The target is the carboxypeptidase regulatory-like domain-containing protein from Planctomycetaceae, and the binder is a 63-residue minibinder.

Target sequence: MNSVRQTSLSLFARISMICGLVAFTGCGGSGDPIPMLVPVTGMVEYLGKPLAGAAVSFSPQQAAETGSQRTSLGRTDENGVFTLMYNADYEGAIIGSHIVRISKLEGTDEEPGGEMLPSKYNAQSTLTETVSADGTNDFFFQLKK

Starting design of the binder: QKLSKEEKIELVIKYFRKYLPDYFKTFMESILQEIKENSDNEDEFDRNIEFLMKFFKDYLKKQ

Here is the predicted structure of the unmutated complex.
């Protein structure tokens, strides 16, 4: 009965979630405001082909009015398409300039999970994109060697 | 024994420390701190931790 190495995301954590909702009577208005978010989508190609299973991050270069400077995350599907998530509940990203990083780990026999893409797209990225309140935020990344 | 927010964050960092490139650690830690400070309640906190865990676990599976 001592299998406490189960993940912290076990069933009892989800039951706590339900109990938390019931217990929050009169508990409104204490959390931080969510910054204005706008939807962000895009596509990634590597060497002319859709890049599936890549991580895409948009990190704001300046904090939002709420003080948040939270990175939004997306993962490309089999067509190289991603949609950014700000958190578990909200899609999108903070308005403004972002540093973009794109990473895909590939395994080798000797170094499983090594970075497949050139460092100029991730660890040493200078890619920037501007997320606009009133424009289409659909970005196309054509990555090269 | 219910884990504190800090203990849950430490477990997430410990789990991913050896698998993620260094640049992921920096913004992952920033996201975790924001979750700790800005979640309205325990359920929102747990949901956001679960989201982050799922994102990186799926990414690390090399799909």
């Amino acid at each position: 009965m001592n299998s406490v190495r189960q993940t912290s995301l076990s069933l009892f954590a989800r039951i706590s979630m339900i109990c938390g909702l019931v217990a929050f009577t009169g508990c409104g208005g204490s959390g931080d405001p969510i910054p204005m978010l706008v939807p962000v989508t895009g596509m990634v190609e590597y060497l002319g082909k859709p890049l599936a299973g890549a991580a895409v991050s948009f990190s704001p270069q300046q904090a939002a009015e709420t003080g948040s400077q939270r990175t939004s995350l997306g993962r490309t599907d089999e067509n190289g398409v991603f949609t950014l998530m700000y958190n578990a509940d909200y899609e999108g990203a903070i308005i403004g300039s972002h540093i973009v990083r794109i990473s895909k780990l590939e395994g080798t026999d000797e170094e499983p999970g090594g970075e497949m893409l050139p460092s100029k797209y991730n660890a040493q990225s200078t890619l920037t994109e501007t997320v606009s309140a009133d424009g289409t935020n659909d970005f196309f990344f054509q990555l090269k060697k | 024994q219910k884990l504190s927010k800090e203990e849950k964050i430490e477990l997430v960092i410990k789990y991913f420390r050896k698998y993620l490139p260094d640049y992921f650690k920096t913004f992952m830690e920033s996201i975790l701190q924001e979750i700790k400070e800005n979640s309205d309640n325990e359920d929102e906190f747990d949901r956001n931790i679960e989201f982050l865990m799922k994102f990186f676990k799926d990414y690390l599976k090399k799909q």

Every structure here is modelled, and every change in binding reflects how a computer prediction rates that variant's interface; nothing has been measured, and whether any of these designs really binds is unknown.

Round one takes the starting design as the working design. Two acidic residues in the binder's helix 3, Asp43 and Glu50, have no steady contact with the target. What happens when both turn basic, through the mutations Asp43Lys and Glu50Lys?

Result: the double mutant is a poorer predicted binder, and the working design stays as it is. Neither new lysine finds a steady partner on the target. The one visible loss is elsewhere: the binder's Asp40 gives up its hydrogen bond to the backbone of target Gly31. The contacts don't show why two distant charge reversals should cause that.

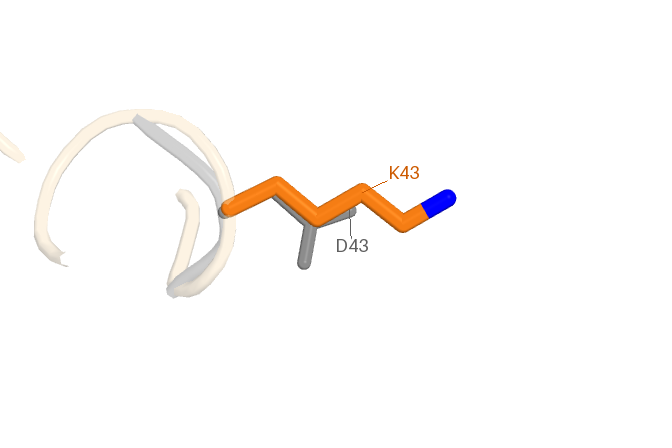
Asp43Lys, with the old side chain gray, the new one orange and the old binder laid onto the new pose; no target residue is close enough to be drawn. The close-ups each come from a single predicted structure, whose polar contacts are dashed; the text counts only contacts that most of the models share.

Round two moves to the binder's helix 2. Ile31 lies against target Thr71 and Leu73, and Ile35 against target Arg70. What do two trims, Ile31Val and Ile35Ala, do to the interface?

Result: computed binding goes up by a large margin, and the double mutant becomes the working design. Val31 keeps Thr71 but loses Leu73, while Ala35 only grazes Arg70. The binder shifts, and its Glu34 trades a salt bridge with Arg70 for hydrogen bonds to both the side chain and the backbone of Thr71. Smaller side chains probably let helix 2 settle differently, though the two mutations can't be separated.

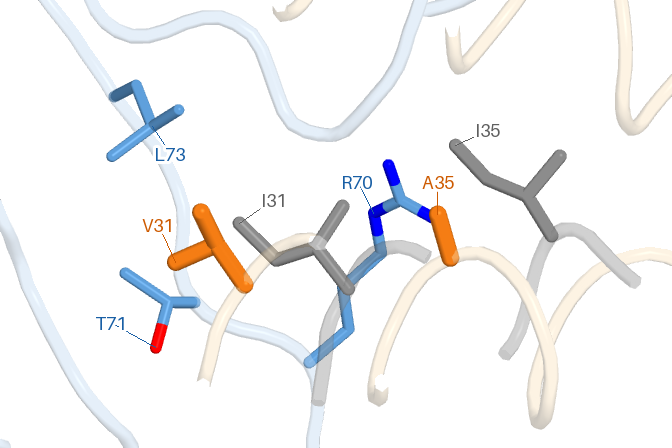
Ile31Val and Ile35Ala, drawn with target residues Arg70, Thr71 and Leu73.

Round three tests that same Glu34, now bonded to target Thr71, along with Asn48 in helix 3, whose side chain hydrogen-bonds to the backbone of target Ala88. What if the acid becomes an amide and the amide an acid, through Glu34Asn and Asn48Asp?

Result: the pair is predicted to weaken binding, so the working design is kept. Asn34 still bonds to the backbone of Thr71, and adds the backbone of Gln69, but loses the bond to Thr71's side chain. Asp48 swaps its backbone bond for a salt bridge with target Arg70. The shorter, uncharged Asn34 may be the weaker fit, but this round alone can't assign the blame.

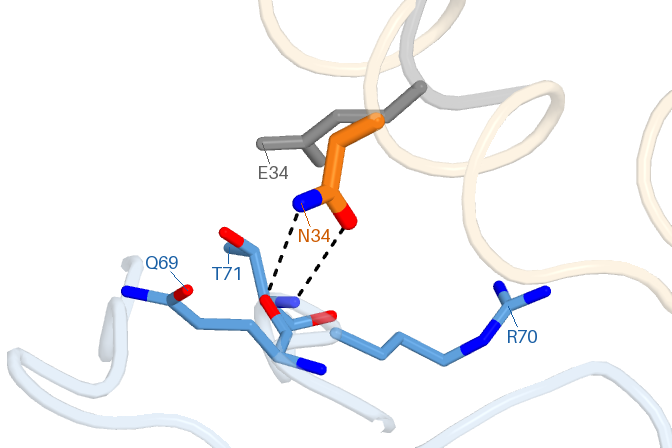
Glu34Asn, drawn with target residues Gln69, Arg70 and Thr71.

Round four looks at Ser30 in helix 2, which has no steady contact, and Asp40 in the loop between helices 2 and 3, which sits close to target Asp32, acid against acid. Do Ser30Glu and Asp40Thr change the picture?

Result: computed binding is essentially unchanged, and the mutations are not carried forward. On paper both look helpful: Glu30 forms a salt bridge with target Arg101, and Thr40 still touches Asp32 without the like charge. Evidently, neither contact counts for much in the prediction, or one mutation offsets the other.

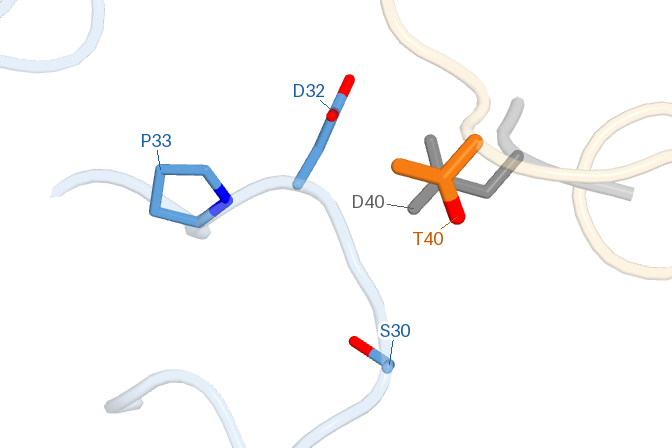
Asp40Thr, drawn with target residues Ser30, Asp32 and Pro33.

Round five returns to Glu34 and pairs it with Arg47 in helix 3, which holds a salt bridge with target Asp89. How does the complex take Glu34Asn together with Arg47Lys?

Result: this pair is predicted to destabilize the complex severely, and the working design stands. Lys47 keeps the salt bridge with Asp89 and also rests against target Ala88, so the charge pairing survives. Asn34 again reaches the backbones of Gln69 and Thr71 but loses Thr71's side chain. That loss may contribute, as it may have in round three, yet the contacts don't explain why the drop is so much larger here.

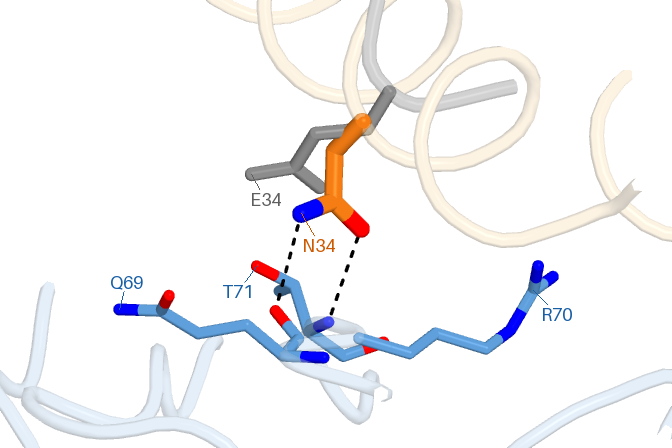
Glu34Asn, here paired with Arg47Lys, drawn with target residues Gln69, Arg70 and Thr71.

Round six goes to the binder's loops. Pro21 rests against target Leu105, while Lys62, near the end of the chain, has no steady contact. What do two aromatic rings bring, through Pro21Phe and Lys62Tyr?

Result: far weaker binding is predicted, and neither mutation is kept. Phe21 actually gains neighbours, reaching target Pro112 and Gly113 as well as Leu105, while Tyr62 finds none. But the binder shifts, and Glu34 no longer lies against target Arg70. A bulky ring at position 21 may push the binder off its better placement; more contact in one corner does not guarantee a better whole.

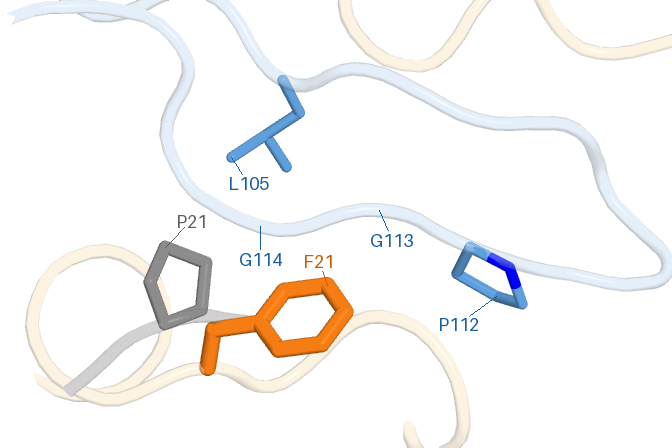
Pro21Phe, drawn with target residues Leu105, Pro112, Gly113 and Gly114.

Round seven puts positive charge in two places. Glu34 still bonds to target Thr71 and lies beside target Arg70; Leu52, in helix 3, just grazes target Leu73. Can the interface accept Glu34Arg and Leu52Arg?

Result: computed binding goes down sharply, so the working design does not change. The model no longer settles on a trustworthy placement, which leaves no new contacts to interpret. A plausible reason is charge: Arg34 would sit near the like-charged Arg70, and Arg52 would bring a charge towards the nonpolar Leu73. Which mutation does more harm is unknown.

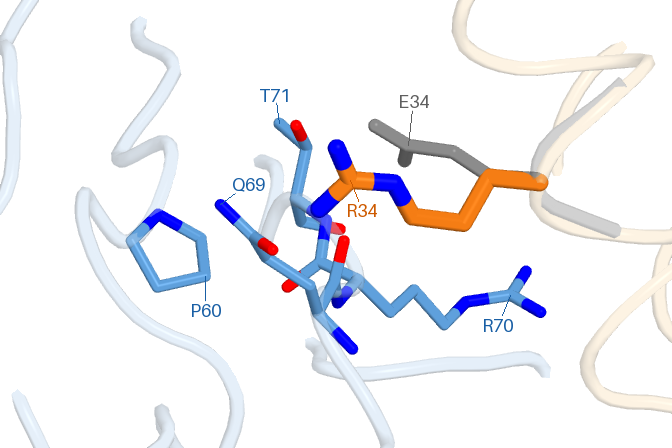
Glu34Arg, with the variant laid onto the earlier design's pose, drawn with target residues Pro60, Gln69, Arg70 and Thr71.

Round eight makes a single mutation. Phe24 in helix 2 makes only light contact with target Ala55 and Ser103. What happens when its ring gives way to a flexible, still nonpolar chain, in Phe24Met?

Result: the mutant is a better predicted binder, and it becomes the working design. Met24 itself does little, just brushing Ser103. The binder shifts, however, and its Phe27 now lies against target Thr71, while Glu44 moves away from the like charge of target Asp32. There are costs too, as Phe55 leaves Gly74 and Tyr59 leaves Lys104. Perhaps the slimmer side chain eases the fit of helix 2.

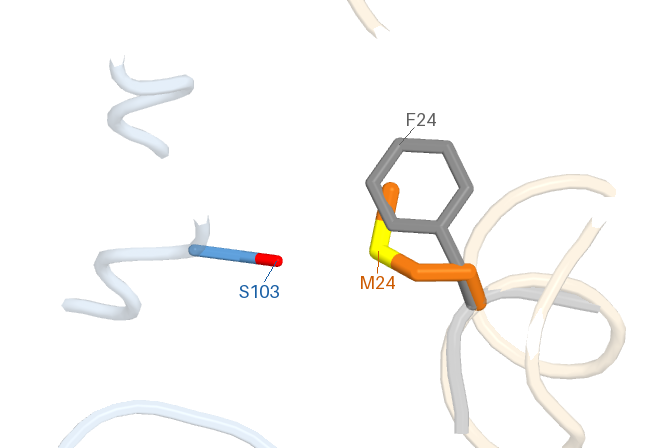
Phe24Met, with the old binder laid onto the new pose, drawn with target residue Ser103.

Round nine revisits position 35, where the small Ala35 only grazes target Arg70. Would an acid there, Ala35Glu, make use of that positive charge?

Result: computed binding holds level, and Ala35 stays in the working design. Glu35 does form the salt bridge with Arg70. In the shifted pose, though, Glu34 loses its packing against Arg70, and both Phe27 and Val31 lose Thr71. The likely reading is that the new charge pair is paid for by contacts lost around it.

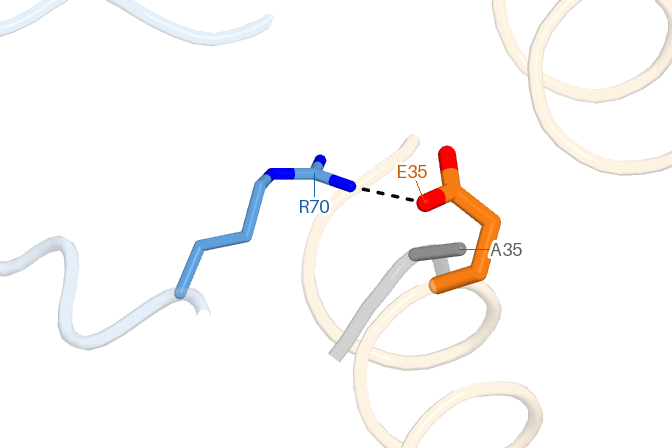
Ala35Glu, drawn with target residue Arg70.

Round ten turns to helix 3. Asn48 lies against target Arg70 and bonds to the backbone of Ala88, while Phe55 fills a nonpolar spot against target Ala55 and Leu73. What follows from Asn48Leu and Phe55Ile, both aliphatic?

Result: the pair is predicted to weaken binding greatly, and the working design is retained. Once more the model finds no reliable placement for the binder. Leucine cannot make the side-chain hydrogen bond that Asn48 made, and isoleucine lacks the aromatic ring of Phe55. Either loss could matter, and the round does not separate them.

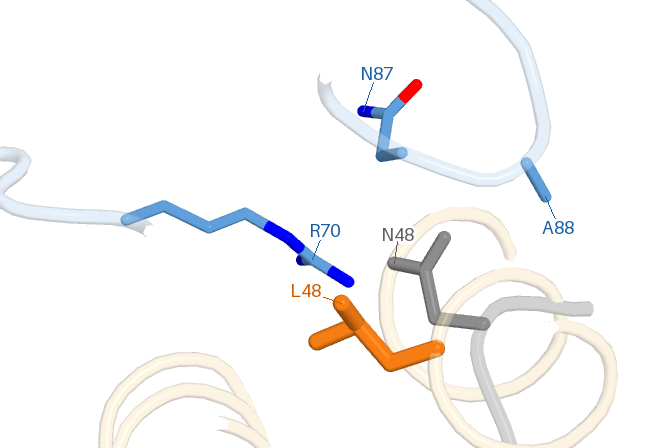
Asn48Leu, with the variant laid onto the earlier design's pose, drawn with target residues Arg70, Asn87 and Ala88.

Round eleven tests two tyrosines. Tyr19, in helix 1, rests against target Val4. Tyr23, in helix 2, hydrogen-bonds to target Ser103 and Glu115 and lies against Glu115, Asn122 and Ala123. How much do they matter, if the mutations are Tyr19Lys and Tyr23Phe?

Result: the prediction barely moves, and the working design keeps both tyrosines. Lys19 has no steady contact. Phe23 loses both hydrogen bonds but still lies against Asn122 and Ala123. The ring at position 23 may therefore matter more than the hydroxyl, unless the two mutations cancel each other.

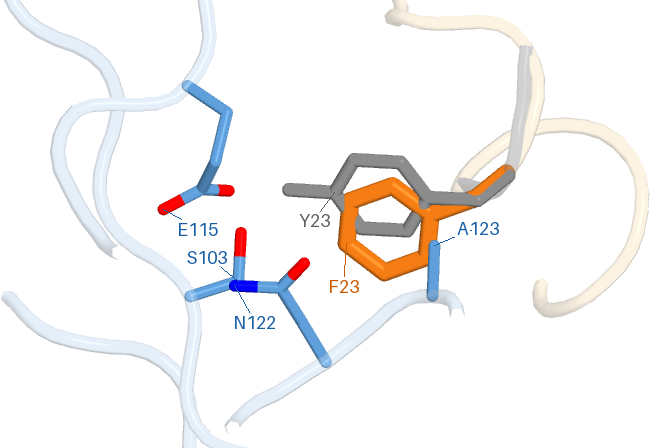
Tyr23Phe, with the old binder laid onto the new pose, drawn with target residues Ser103, Glu115, Asn122 and Ala123.

Round twelve removes the ring at 23 altogether and revisits Phe55, still set against target Ala55 and Leu73. What do Tyr23Asn and Phe55Leu do?

Result: computed binding falls steeply, and nothing is carried forward. The modelled placement is again unreliable. Both mutations remove an aromatic ring, one from beside target Asn122 and Ala123, the other from the nonpolar spot by Leu73. That shared loss is the likeliest reason, though the share owed to each is unknown.

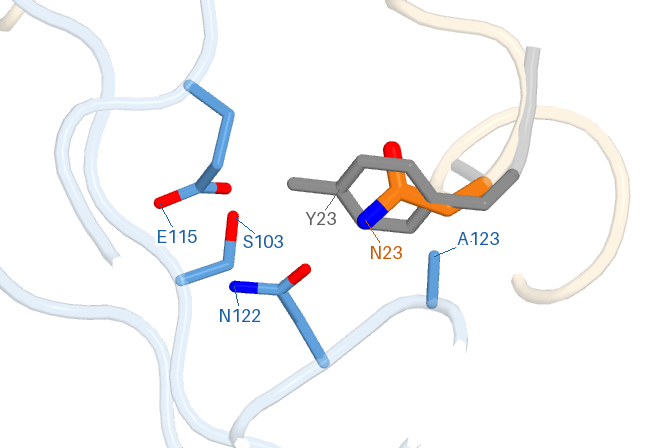
Tyr23Asn, with the variant laid onto the earlier design's pose, drawn with target residues Ser103, Glu115, Asn122 and Ala123.

Round thirteen looks at Glu50 in helix 3, which only brushes target Ser16. Does a large aromatic there, Glu50Tyr, find something to hold?

Result: predicted binding is about the same, and Glu50 stays. Tyr50 brushes Ser16 just as lightly. Elsewhere, Tyr23 gains contact with target Ser103 and Lys57 with target Phe12, without a visible benefit. Position 50 is probably too marginal for size alone to help.

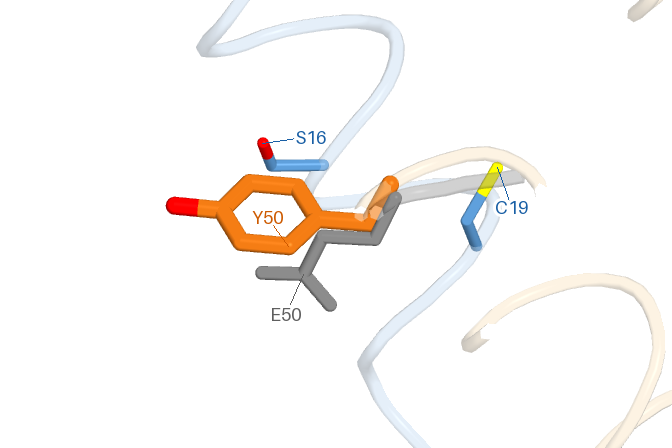
Glu50Tyr, drawn with target residues Ser16 and Cys19.

Round fourteen combines two positions already seen. Tyr23 becomes another ring that can hydrogen-bond, and Asn48 becomes an acid near target Arg70. What do Tyr23His and Asn48Asp do together?

Result: the pair is predicted to strengthen binding, and it becomes the working design. His23 loses the bond to Ser103 but keeps the one to Glu115, along with its packing against Glu115, Asn122 and Ala123. Asp48 keeps the backbone of Ala88 and gains a salt bridge with Arg70. The added opposite-charge pair is an attractive explanation, but the credit can't be divided.

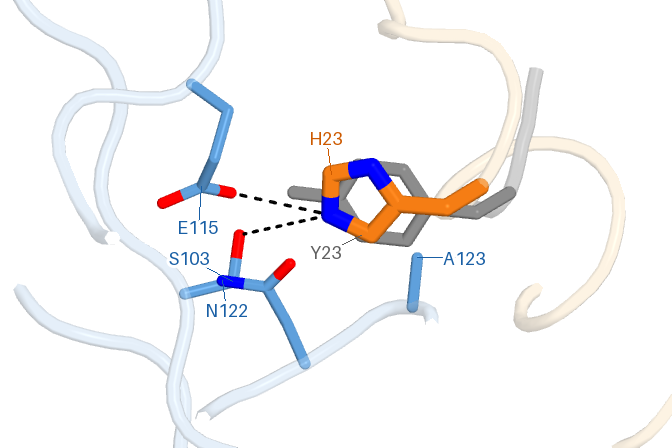
Tyr23His, drawn with target residues Ser103, Glu115, Asn122 and Ala123.

Round fifteen enlarges two side chains in helix 3 that make only slight contact: Asp43 near target Val22, and Leu60 near target Leu105. Do Asp43Arg and Leu60Phe turn those touches into something useful?

Result: the double mutant is predicted to destabilize the complex, and the working design holds. Both new side chains do make fuller contact, Arg43 with Val22 and Phe60 with Leu105. The contacts alone do not explain the drop. Arg43 does put a charge against a nonpolar residue, which may be part of it.

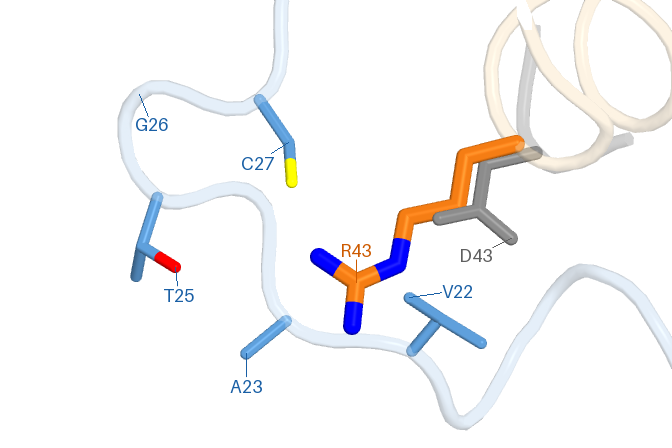
Asp43Arg, drawn with target residues Val22, Ala23, Thr25, Gly26 and Cys27.

Round sixteen questions the new Asp48, which holds target Arg70 and the backbone of Ala88, and also the loop's Asp40, still close to target Asp32. What if the mutations are Asp40Glu and Asp48Leu?

Result: computed binding goes down, and both aspartates stay. Leu48 lies against Arg70 and Asn87 but can form neither the salt bridge nor the hydrogen bond. Glu40 keeps the like charge near Asp32, and the binder's Asn38 loses its contacts with target Ser68 and Arg70. Losing the acid at 48 is a likely cause, though not an isolated one.

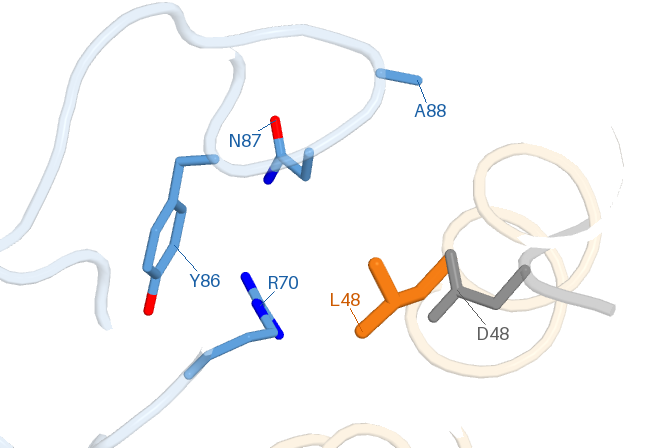
Asp48Leu, drawn with target residues Arg70, Tyr86, Asn87 and Ala88.

Round seventeen asks about Asp46 in helix 3, which only brushes target Cys19. Does its charge matter, if the mutation is Asp46Asn?

Result: no real change is predicted, and Asp46 remains. Asn46 has no steady contact with the target, so little is lost and nothing is gained. A side chain this marginal probably has little say in the interface.

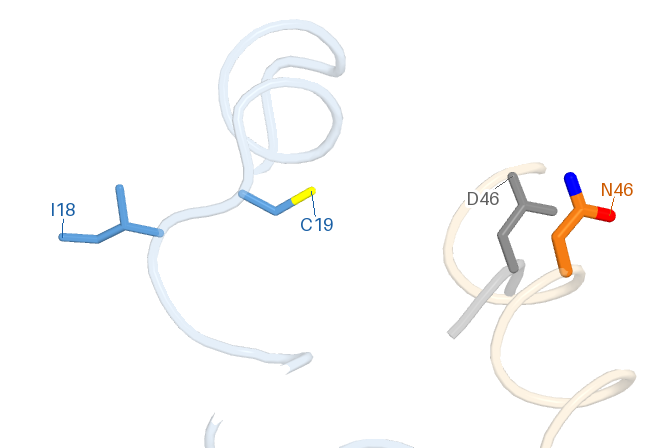
Asp46Asn, drawn with target residues Ile18 and Cys19.

The best design overall is therefore the one from round fourteen. It carries Tyr23His, Phe24Met, Ile31Val, Ile35Ala and Asn48Asp, and is predicted to bind far better than the start.

Final design: QKLSKEEKIELVIKYFRKYLPDHMKTFMESVLQEAKENSDNEDEFDRDIEFLMKFFKDYLKKQ

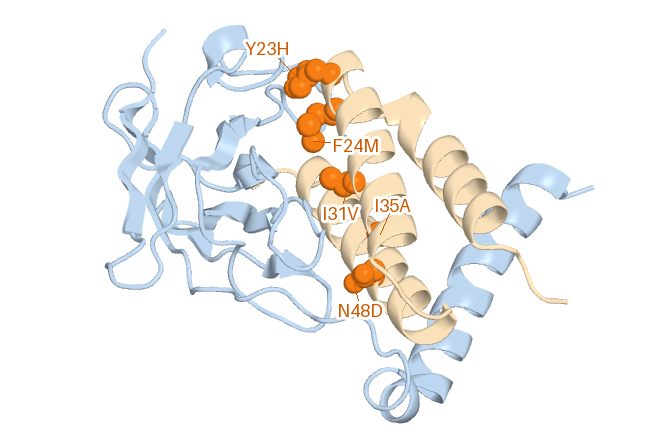
The whole final complex, with the target pale blue, the binder pale orange and the side chains that differ from the start shown as orange spheres.

What, then, does this target want from a binder? The predictions favor a helix 2 that is slim where it meets target Arg70 and Thr71. Valine at 31 and alanine at 35 arrive together with the largest gain, and methionine at 24 helps on its own. At 34 they favor glutamate, bonded to Thr71: every variant with asparagine or arginine there scores worse, though always alongside a second mutation.

Position 23 seems to need a ring beside target Asn122 and Ala123. Tyrosine, phenylalanine and histidine are all tolerated in their combinations, while asparagine appears only in a failed pair. Position 48 suits a polar side chain that can reach the backbone of Ala88, and aspartate can also pair with Arg70. Its one poor showing comes beside Glu34Asn, and leucine does badly in both of its pairs.

In helix 3, the predictions favor keeping phenylalanine at 55 against target Ala55 and Leu73, since both aliphatic replacements sit in pairs that collapse. Arg47 pairs with target Asp89, and lysine can keep that pairing, but its own effect is not isolated. Phe27, Phe51 and Tyr59 also carry much of the modelled interface; they are never mutated here, so their importance is inferred from contacts alone.

What is best avoided? Positive charge at 34 or 52, and at 43, is never favored, and neither is a bulky ring at 21, though each of these comes with a partner mutation. Changes at the lightly touching positions 46 and 50 gain nothing when made alone. Above all, a new contact is not in itself a gain: Ala35Glu wins a salt bridge and Pro21Phe wins neighbours, yet neither variant improves the predicted whole.